# Substitutions in a minibinder against a DUF4065 domain-containing protein

The target was a bacterial DUF4065 domain-containing protein.

Target sequence: METLGYDSLVIASYIEKKCKDNKFYDLNNTKIQKLLYCCYGSVLAIKNKRLCLEYPRAWQYGPVFPKVFKYFKKNKTFNKISPPEFQTDIKSILDMVIEFFGKFNSGQLSDWSHEEGSPWHSVIKLQGKKFGSFIPDEDIKDYFEHYVIEK

Starting binder sequence: GVENLFTEEELIQVVKNLKKVAKKVKKKYKDSDSPQAKLRKKLADIAEKTKDEKEAVEKMKKAMEDFLESGEGSIPRVAHIVFMILILSFQ

Modelled complex:
């Protein structure tokens, strides 16, 4: 799978900025992870490319980008990291994801990421893999591309 | 119903997108009885059979509300279905 090559931290910085612009003030580590996951899956589905260099992993509470998780835990914000100027089509996808999913709270987003049929559920519950295992890009792409089709 | 979950513009776009693919959606989920498949088929049927977009939006709101009230649906499941229909605009 080809990559757009962004550092996951610059994507997270953009998410934080757009959440503030949209007055979504309930941003926490969980919500950042879920919005980043939605961005990652949407770009896979629409562009057939990885949004960032970091792969999501199946943690206890759903898909997580560990580099972003650790950074936010330590720093509480991404305001020292400047997001790049994204190409128009990529920006449109990210903005749509953030505006749509950003209105839901972290618990709602987490419940969705754990549901039966999700890539996380397949890795952890069906395949029995341990927490920290990679979630395959093909499973994420299929889920976001074919949510009209149940898996 | 679902009056505060989605904007009218979002739901009108859902109608437009589903009108393009309604037959494919109904065919694809023909043999599935899952609650999410039932909602997808219902939304596709509304889009196919309702010419007026505002009328289709109102029927879709009702279908989503019924899904939530059934005890088999949840707000995250409805939101996911709506979002994935919306991203069809990028295809």
């Amino acid at each position: 799978m080809e990559t757009l090559g962004y550092d996951s931290l610059v994507i997270a910085s953009y998410i934080e900025k757009k959440c503030k612009d949209n007055k979504f003030y309930d941003l926490n580590n969980t919500k950042i992870q879920k919005l980043l996951y939605c961005c990652y899956g949407s770009v896979l589905a629409i562009k057939n490319k990885r949004l960032c260099l970091e792969y999501p992993r199946a943690w206890q509470y759903g898909p997580v980008f560990p580099k972003v998780f650790k950074y936010f835990k330590k720093n509480k914000t991404f305001n020292k990291i400047s997001p790049p100027e994204f190409q128009t089509d990529i920006k449109s996808i990210l903005d749509m994801v953030i505006e749509f999913f950003g209105k839901f709270n972290s618990g709602q987003l987490s419940d969705w990421s754990h549901e039966e049929g999700s890539p996380w559920h397949s890795v952890i519950k069906l395949q029995g893999k341990k927490f920290g295992s990679f979630i395959p890009d093909e499973d994420i792409k299929d889920y976001f591309e074919h949510y009209v089709i149940e898996k | 119903g679902v009056e505060n979950l989605f904007t009218e513009e979002e739901l009108i776009q859902v109608v437009k997108n589903l009108k393009k693919v309604a037959k494919k959606v109904k065919k694809k989920y023909k043999d599935s009885d899952s609650p999410q498949a039932k909602l997808r088929k219902k939304l596709a049927d509304i889009a196919e059979k309702t010419k007026d977009e505002k009328e289709a939006v109102e029927k879709m709101k009702k279908a989503m509300e019924d899904f939530l009230e059934s005890g088999e649906g949840s707000i995250p499941r409805v939101a996911h279905i709506v979002f994935m229909i919306l991203i069809l605009s990028f295809q």

All structures, and all judgments of whether a substitution strengthened, weakened or preserved binding, were computed rather than measured.

## 1. Candidate F6Y/Y29L

Predicted affinity for the F6Y/Y29L variant went down. In the starting binder, loop residue F6 rested against target F100, while Y29 in helix 1 contacted target I149 and hydrogen-bonded to the backbone of target Y147. The variant could not be placed reliably, so its contacts offered no explanation.

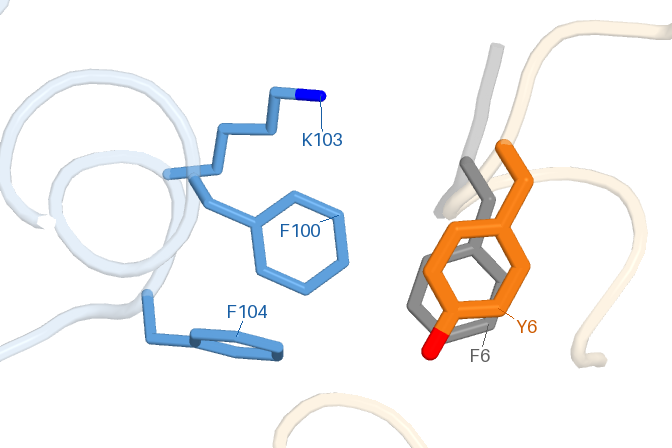
F6Y, with the old side chain in gray, the new one in orange, and target F100, K103 and F104 in blue. Here and below, any dashes link polar atoms that lie close in one sampled model; a bond that most other predictions lack is treated as absent in the text.

## 2. Candidate I85V

The computed verdict on I85V was essentially unchanged binding. Neither isoleucine nor the smaller valine made a persistent target contact from this helix 4 position, which probably explained the tolerance. The starting design was kept.

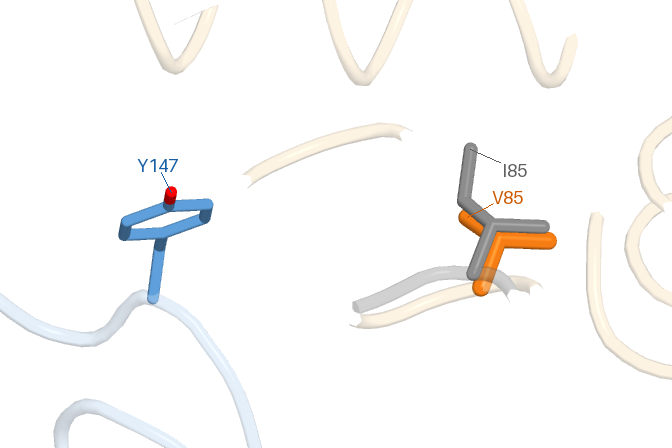
I85V, shown with target Y147.

## 3. Candidate K28W/A79N

The K28W/A79N variant was predicted to engage the target less strongly than the best design so far. Binder K28 in helix 1 had contacted target I149, and A79 in helix 4 had sat against target F100 and F104. A larger, polar asparagine may fit poorly beside those rings, but the variant had no dependable pose and neither substitution was tested alone.

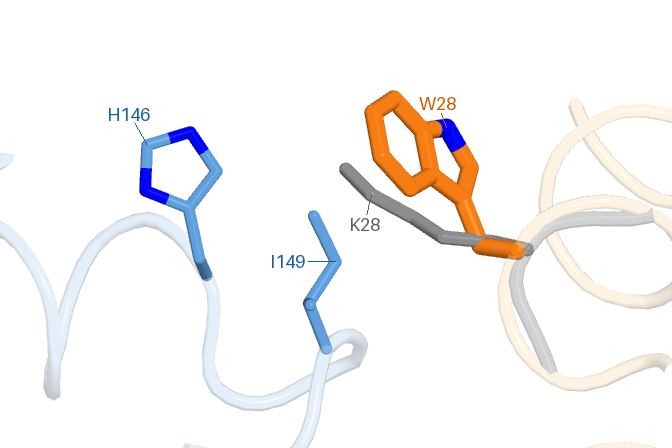
K28W laid onto the earlier design's pose, with target H146 and I149.

## 4. Candidate V25T/I75S

Together, V25T and I75S severely hurt predicted binding. Binder V25 in helix 1 had only grazed target V148, whereas I75 in helix 4 had leaned on target F104. Both substitutions put a hydroxyl into a hydrophobic side chain's place, possibly weakening the interface or the binder's own packing. Without a reliable pose, the cause remained uncertain.

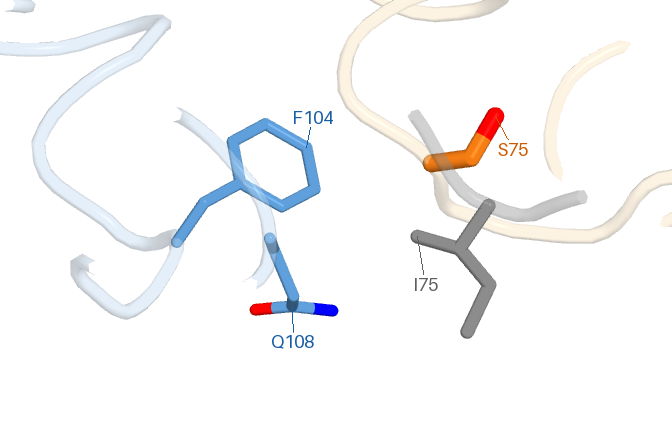
I75S, shown with target F104 and Q108.

## 5. Candidate L5Y/I87L

Predicted affinity for the L5Y/I87L variant rose sharply. At binder loop position 5, tyrosine kept the backbone hydrogen bond to target K103 and added packing against target F104. In helix 4, I87 had contacted target I46 and M96, while L87 retained only M96 in this model. The new aromatic contact was a plausible source of the gain, although the substitutions were not separated. Both were carried forward.

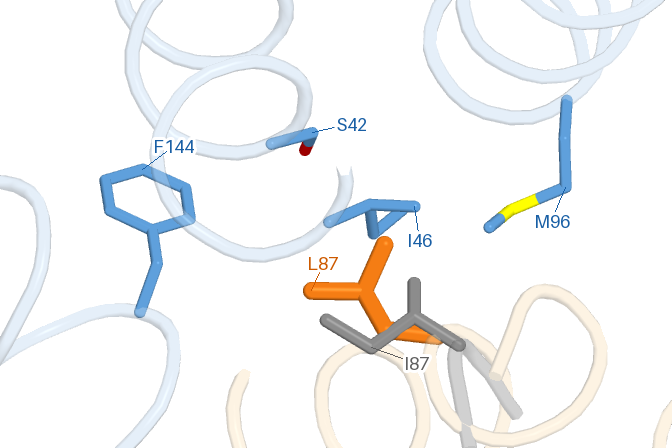
I87L, shown with target S42, I46, M96 and F144.

## 6. Candidate E10L

The computed verdict on E10L was reduced binding. Binder E10 in helix 1 had formed a salt bridge with target K103 and lain against target F100. Leucine, which cannot pair with a charge, only brushed F100, and the backbone hydrogen bond from binder Y5 to K103 also disappeared. New contacts with target Y147 and I149 elsewhere apparently did not compensate.

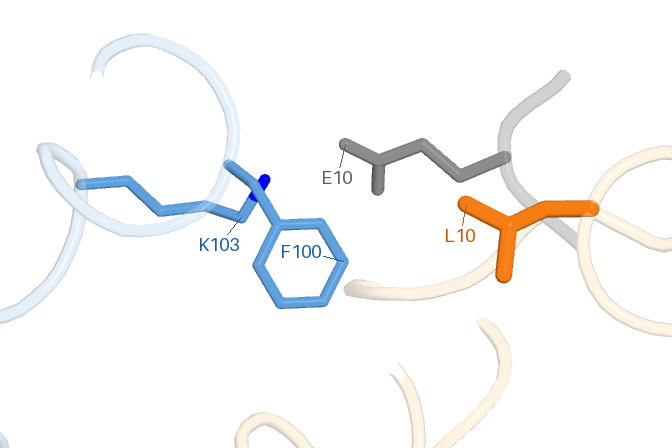
E10L, shown with target F100 and K103.

## 7. Candidate E10L/Q36A

The E10L/Q36A variant was predicted to engage the target far less strongly than the best design so far. Binder L10 did pack against target F100 here, but the salt bridge to target K103 was again absent, suggesting that packing could not replace it. Q36A in helix 2 removed only a glancing contact with target E115, so the contacts did not account for the steeper drop.

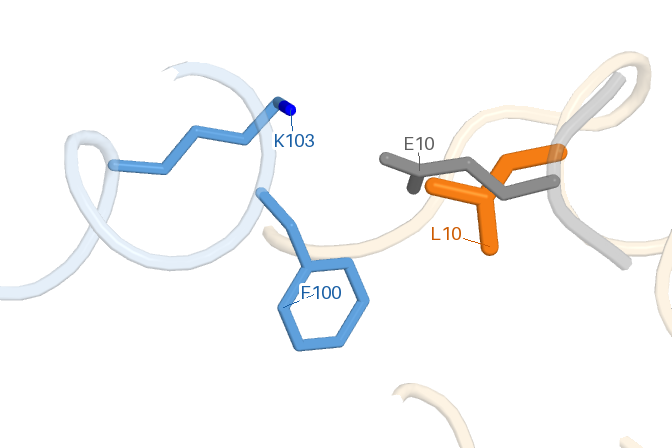
E10L in the double variant, with target F100 and K103.

## 8. Candidate P76M

P76M greatly helped predicted binding. Proline at this helix 4 position had contacted target Q108 and W112; methionine kept both and also reached target F101 and F104. Its long, flexible, nonpolar side chain probably filled this aromatic patch better. Binder R40 and H80 gained hydrogen bonds to target Y147 and the target Y143 backbone, respectively, although binder I75 lost contact with F104. The substitution was carried forward.

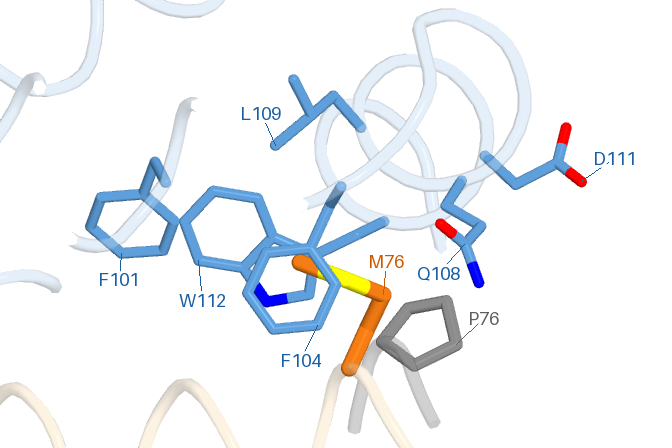
P76M, shown with target F101, F104, Q108, L109, D111 and W112.

## 9. Candidate Y29L

Predicted affinity for the Y29L variant stayed about the same. In the best design so far, binder Y29 hydrogen-bonded to target H146 and rested on target Y147, whereas leucine made no lasting contact. The tyrosine thus appeared dispensable. This cast suspicion on F6Y in candidate 1, although the background differed. The substitution was not adopted.

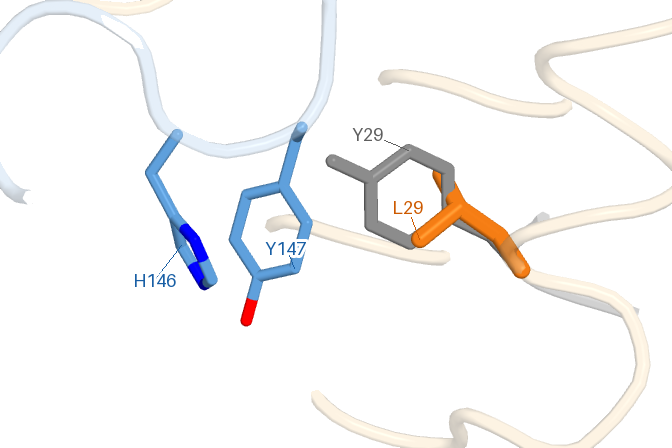
Y29L, shown with target H146 and Y147.

## 10. Candidate E10Y/R40F/M76R

The computed verdict on E10Y/R40F/M76R was greatly reduced binding. Binder Y10 touched target K103 without a salt bridge, and F40 in helix 2 traded the arginine's contacts with target Y147 for packing against target I149. Binder R76 kept target W112 and paired with target E115, but left target F101, F104 and Q108. The pose shifted, and binder R77 lost its own salt bridge to E115. The new charge pair may merely have displaced an existing one, though no single substitution could be blamed.

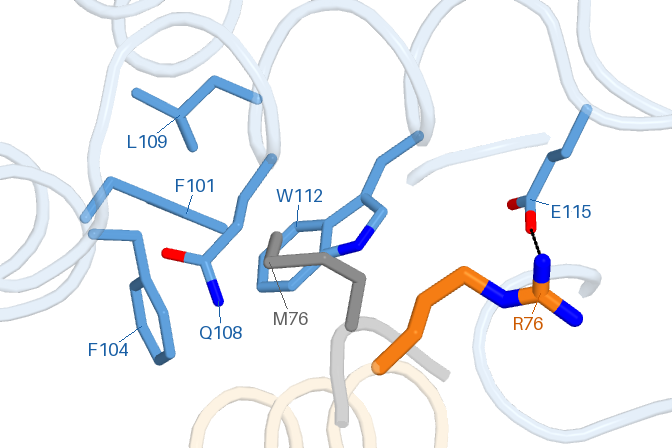
M76R, shown with target F101, F104, Q108, L109, W112 and E115.

## 11. Candidate Y29D

The Y29D variant was predicted to engage the target about as strongly as the best design so far, which was retained. Aspartate lost the hydrogen bond to target H146 and scarcely reached target Y147. Tolerance of both a nonpolar and an acidic replacement suggested that binder position 29 contributed little.

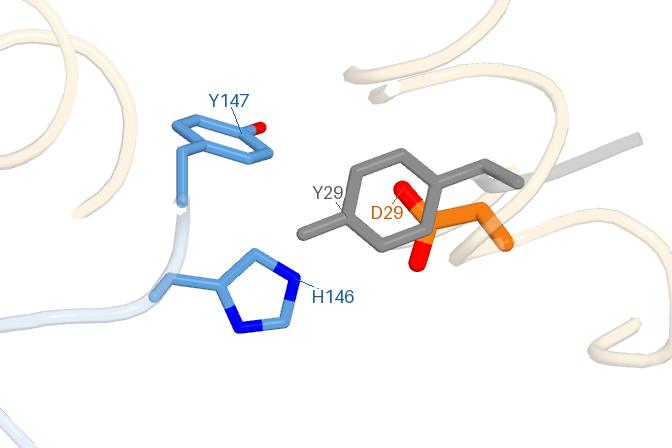
Y29D, shown with target H146 and Y147.

## 12. Candidate F6E/R40M/L87V

Combining F6E, R40M and L87V badly hurt predicted binding. Binder F6 had packed against target F100, whereas E6 only skimmed target F100 and F104. Binder M40 stayed against target Y147 without the hydrogen bond, and the shorter V87 still reached target I46 and M96, as L87 did in this background. Binder M84 also lost contact with target F144. A carboxylate beside aromatic rings was a plausible liability, but its effect was not isolated.

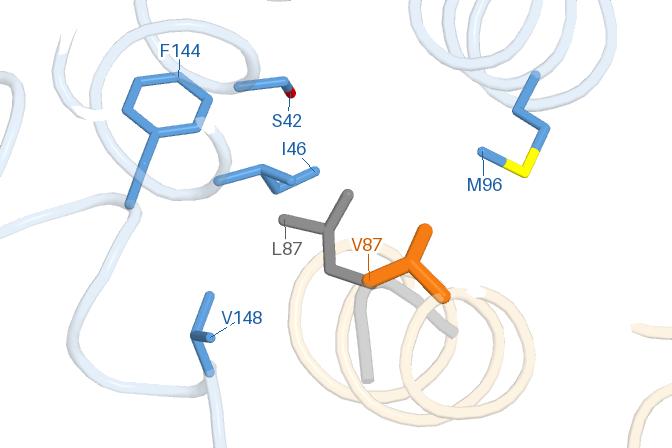
L87V, shown with target S42, I46, M96, F144 and V148.

## 13. Candidate F83L

Predicted affinity for the F83L variant was roughly unchanged. Leucine at this helix 4 position gave up target S42 but preserved the contacts with target M96, V97, F100 and F101. The pocket therefore seemed to accept hydrophobic bulk without requiring a ring. The best design so far kept F83.

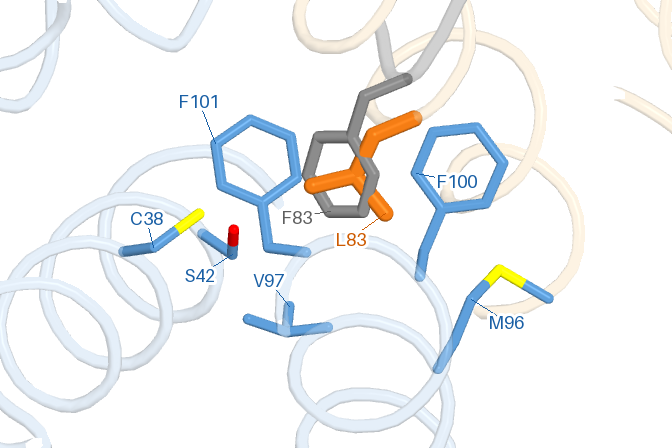
F83L, shown with target C38, S42, M96, V97, F100 and F101.

## 14. Candidate Y29L/S32D/R40I

The computed verdict on Y29L/S32D/R40I was improved binding. Binder L29 and I40 both packed against target Y147, without their predecessors' hydrogen bonds to target H146 and Y147. In the intervening loop, D32 lightly touched Y147, where S32 had made no regular contact. Binder Q36 and L87 gained contacts with target Y147 and I149, respectively. Better packing around this target loop may have outweighed the lost hydrogen bonds. All three substitutions were carried forward.

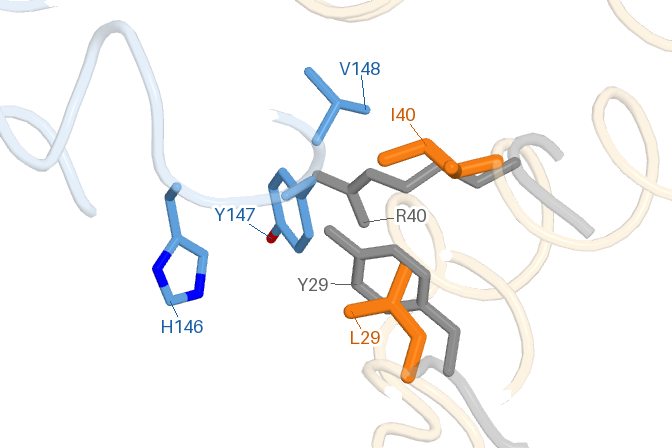
R40I and Y29L, shown with target H146, Y147 and V148.

## 15. Candidate D32E/R77P/L86Y

The D32E/R77P/L86Y variant was predicted to engage the target far less strongly than the best design so far. Binder E32 exchanged a marginal contact with target Y147 for a hydrogen bond to target H146. In helix 4, P77 touched target E115 without the arginine's salt bridge, and Y86 kept target M96 but lost target F100. Proline lacks a backbone NH and may also have disturbed the helix, although the individual effects were unresolved.

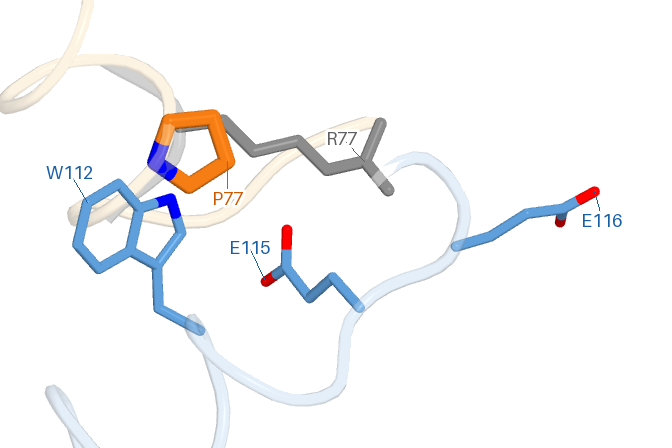
R77P, shown with target W112, E115 and E116.

## Final design and target preferences

Candidate 14 was the best overall, with far better predicted binding than the start. It carried L5Y, Y29L, S32D, R40I, P76M and I87L, and its interface was modelled with confidence.

Final binder sequence: GVENYFTEEELIQVVKNLKKVAKKVKKKLKDDDSPQAKLIKKLADIAEKTKDEKEAVEKMKKAMEDFLESGEGSIMRVAHIVFMILLLSFQ

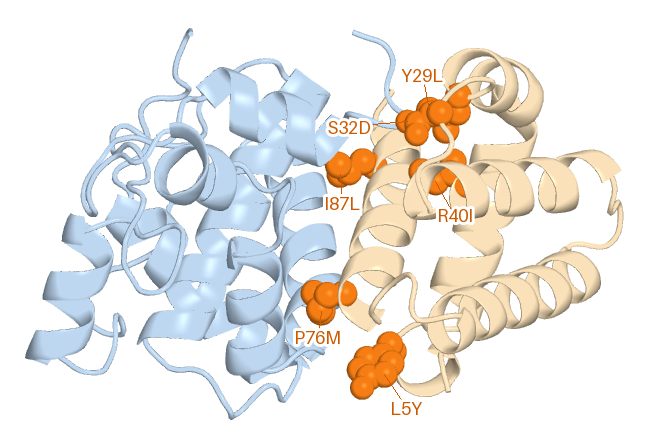
The final complex, with the target in pale blue, the binder in pale orange and side chains that differ from the start as orange spheres.

The predictions favored a largely hydrophobic face on binder helix 4. A79, V82, F83, L86, L87 and F90 covered the surface around target I46, M96, F100 and F104, while binder H80 and M84 met target W112, Y143, F144 and Y147. The clearest single gain came from methionine at binder position 76, which spanned target F101, F104 and W112. Tyrosine at binder position 5 was favored together with leucine at 87, as were nonpolar side chains at 29 and 40 together with aspartate at 32. Charge pairs accompanied this packing: binder E10 with target K103 and, less directly tested, binder R77 with target E115.

Binder positions 29, 83 and 85 tolerated the single substitutions tried. The predictions disfavored losing the glutamate at position 10. On the weaker evidence of combined substitutions, they also disfavored more polar or charged side chains at positions 6, 75, 76 and 79, near the target's phenylalanines, and proline at 77 alongside tyrosine at 86.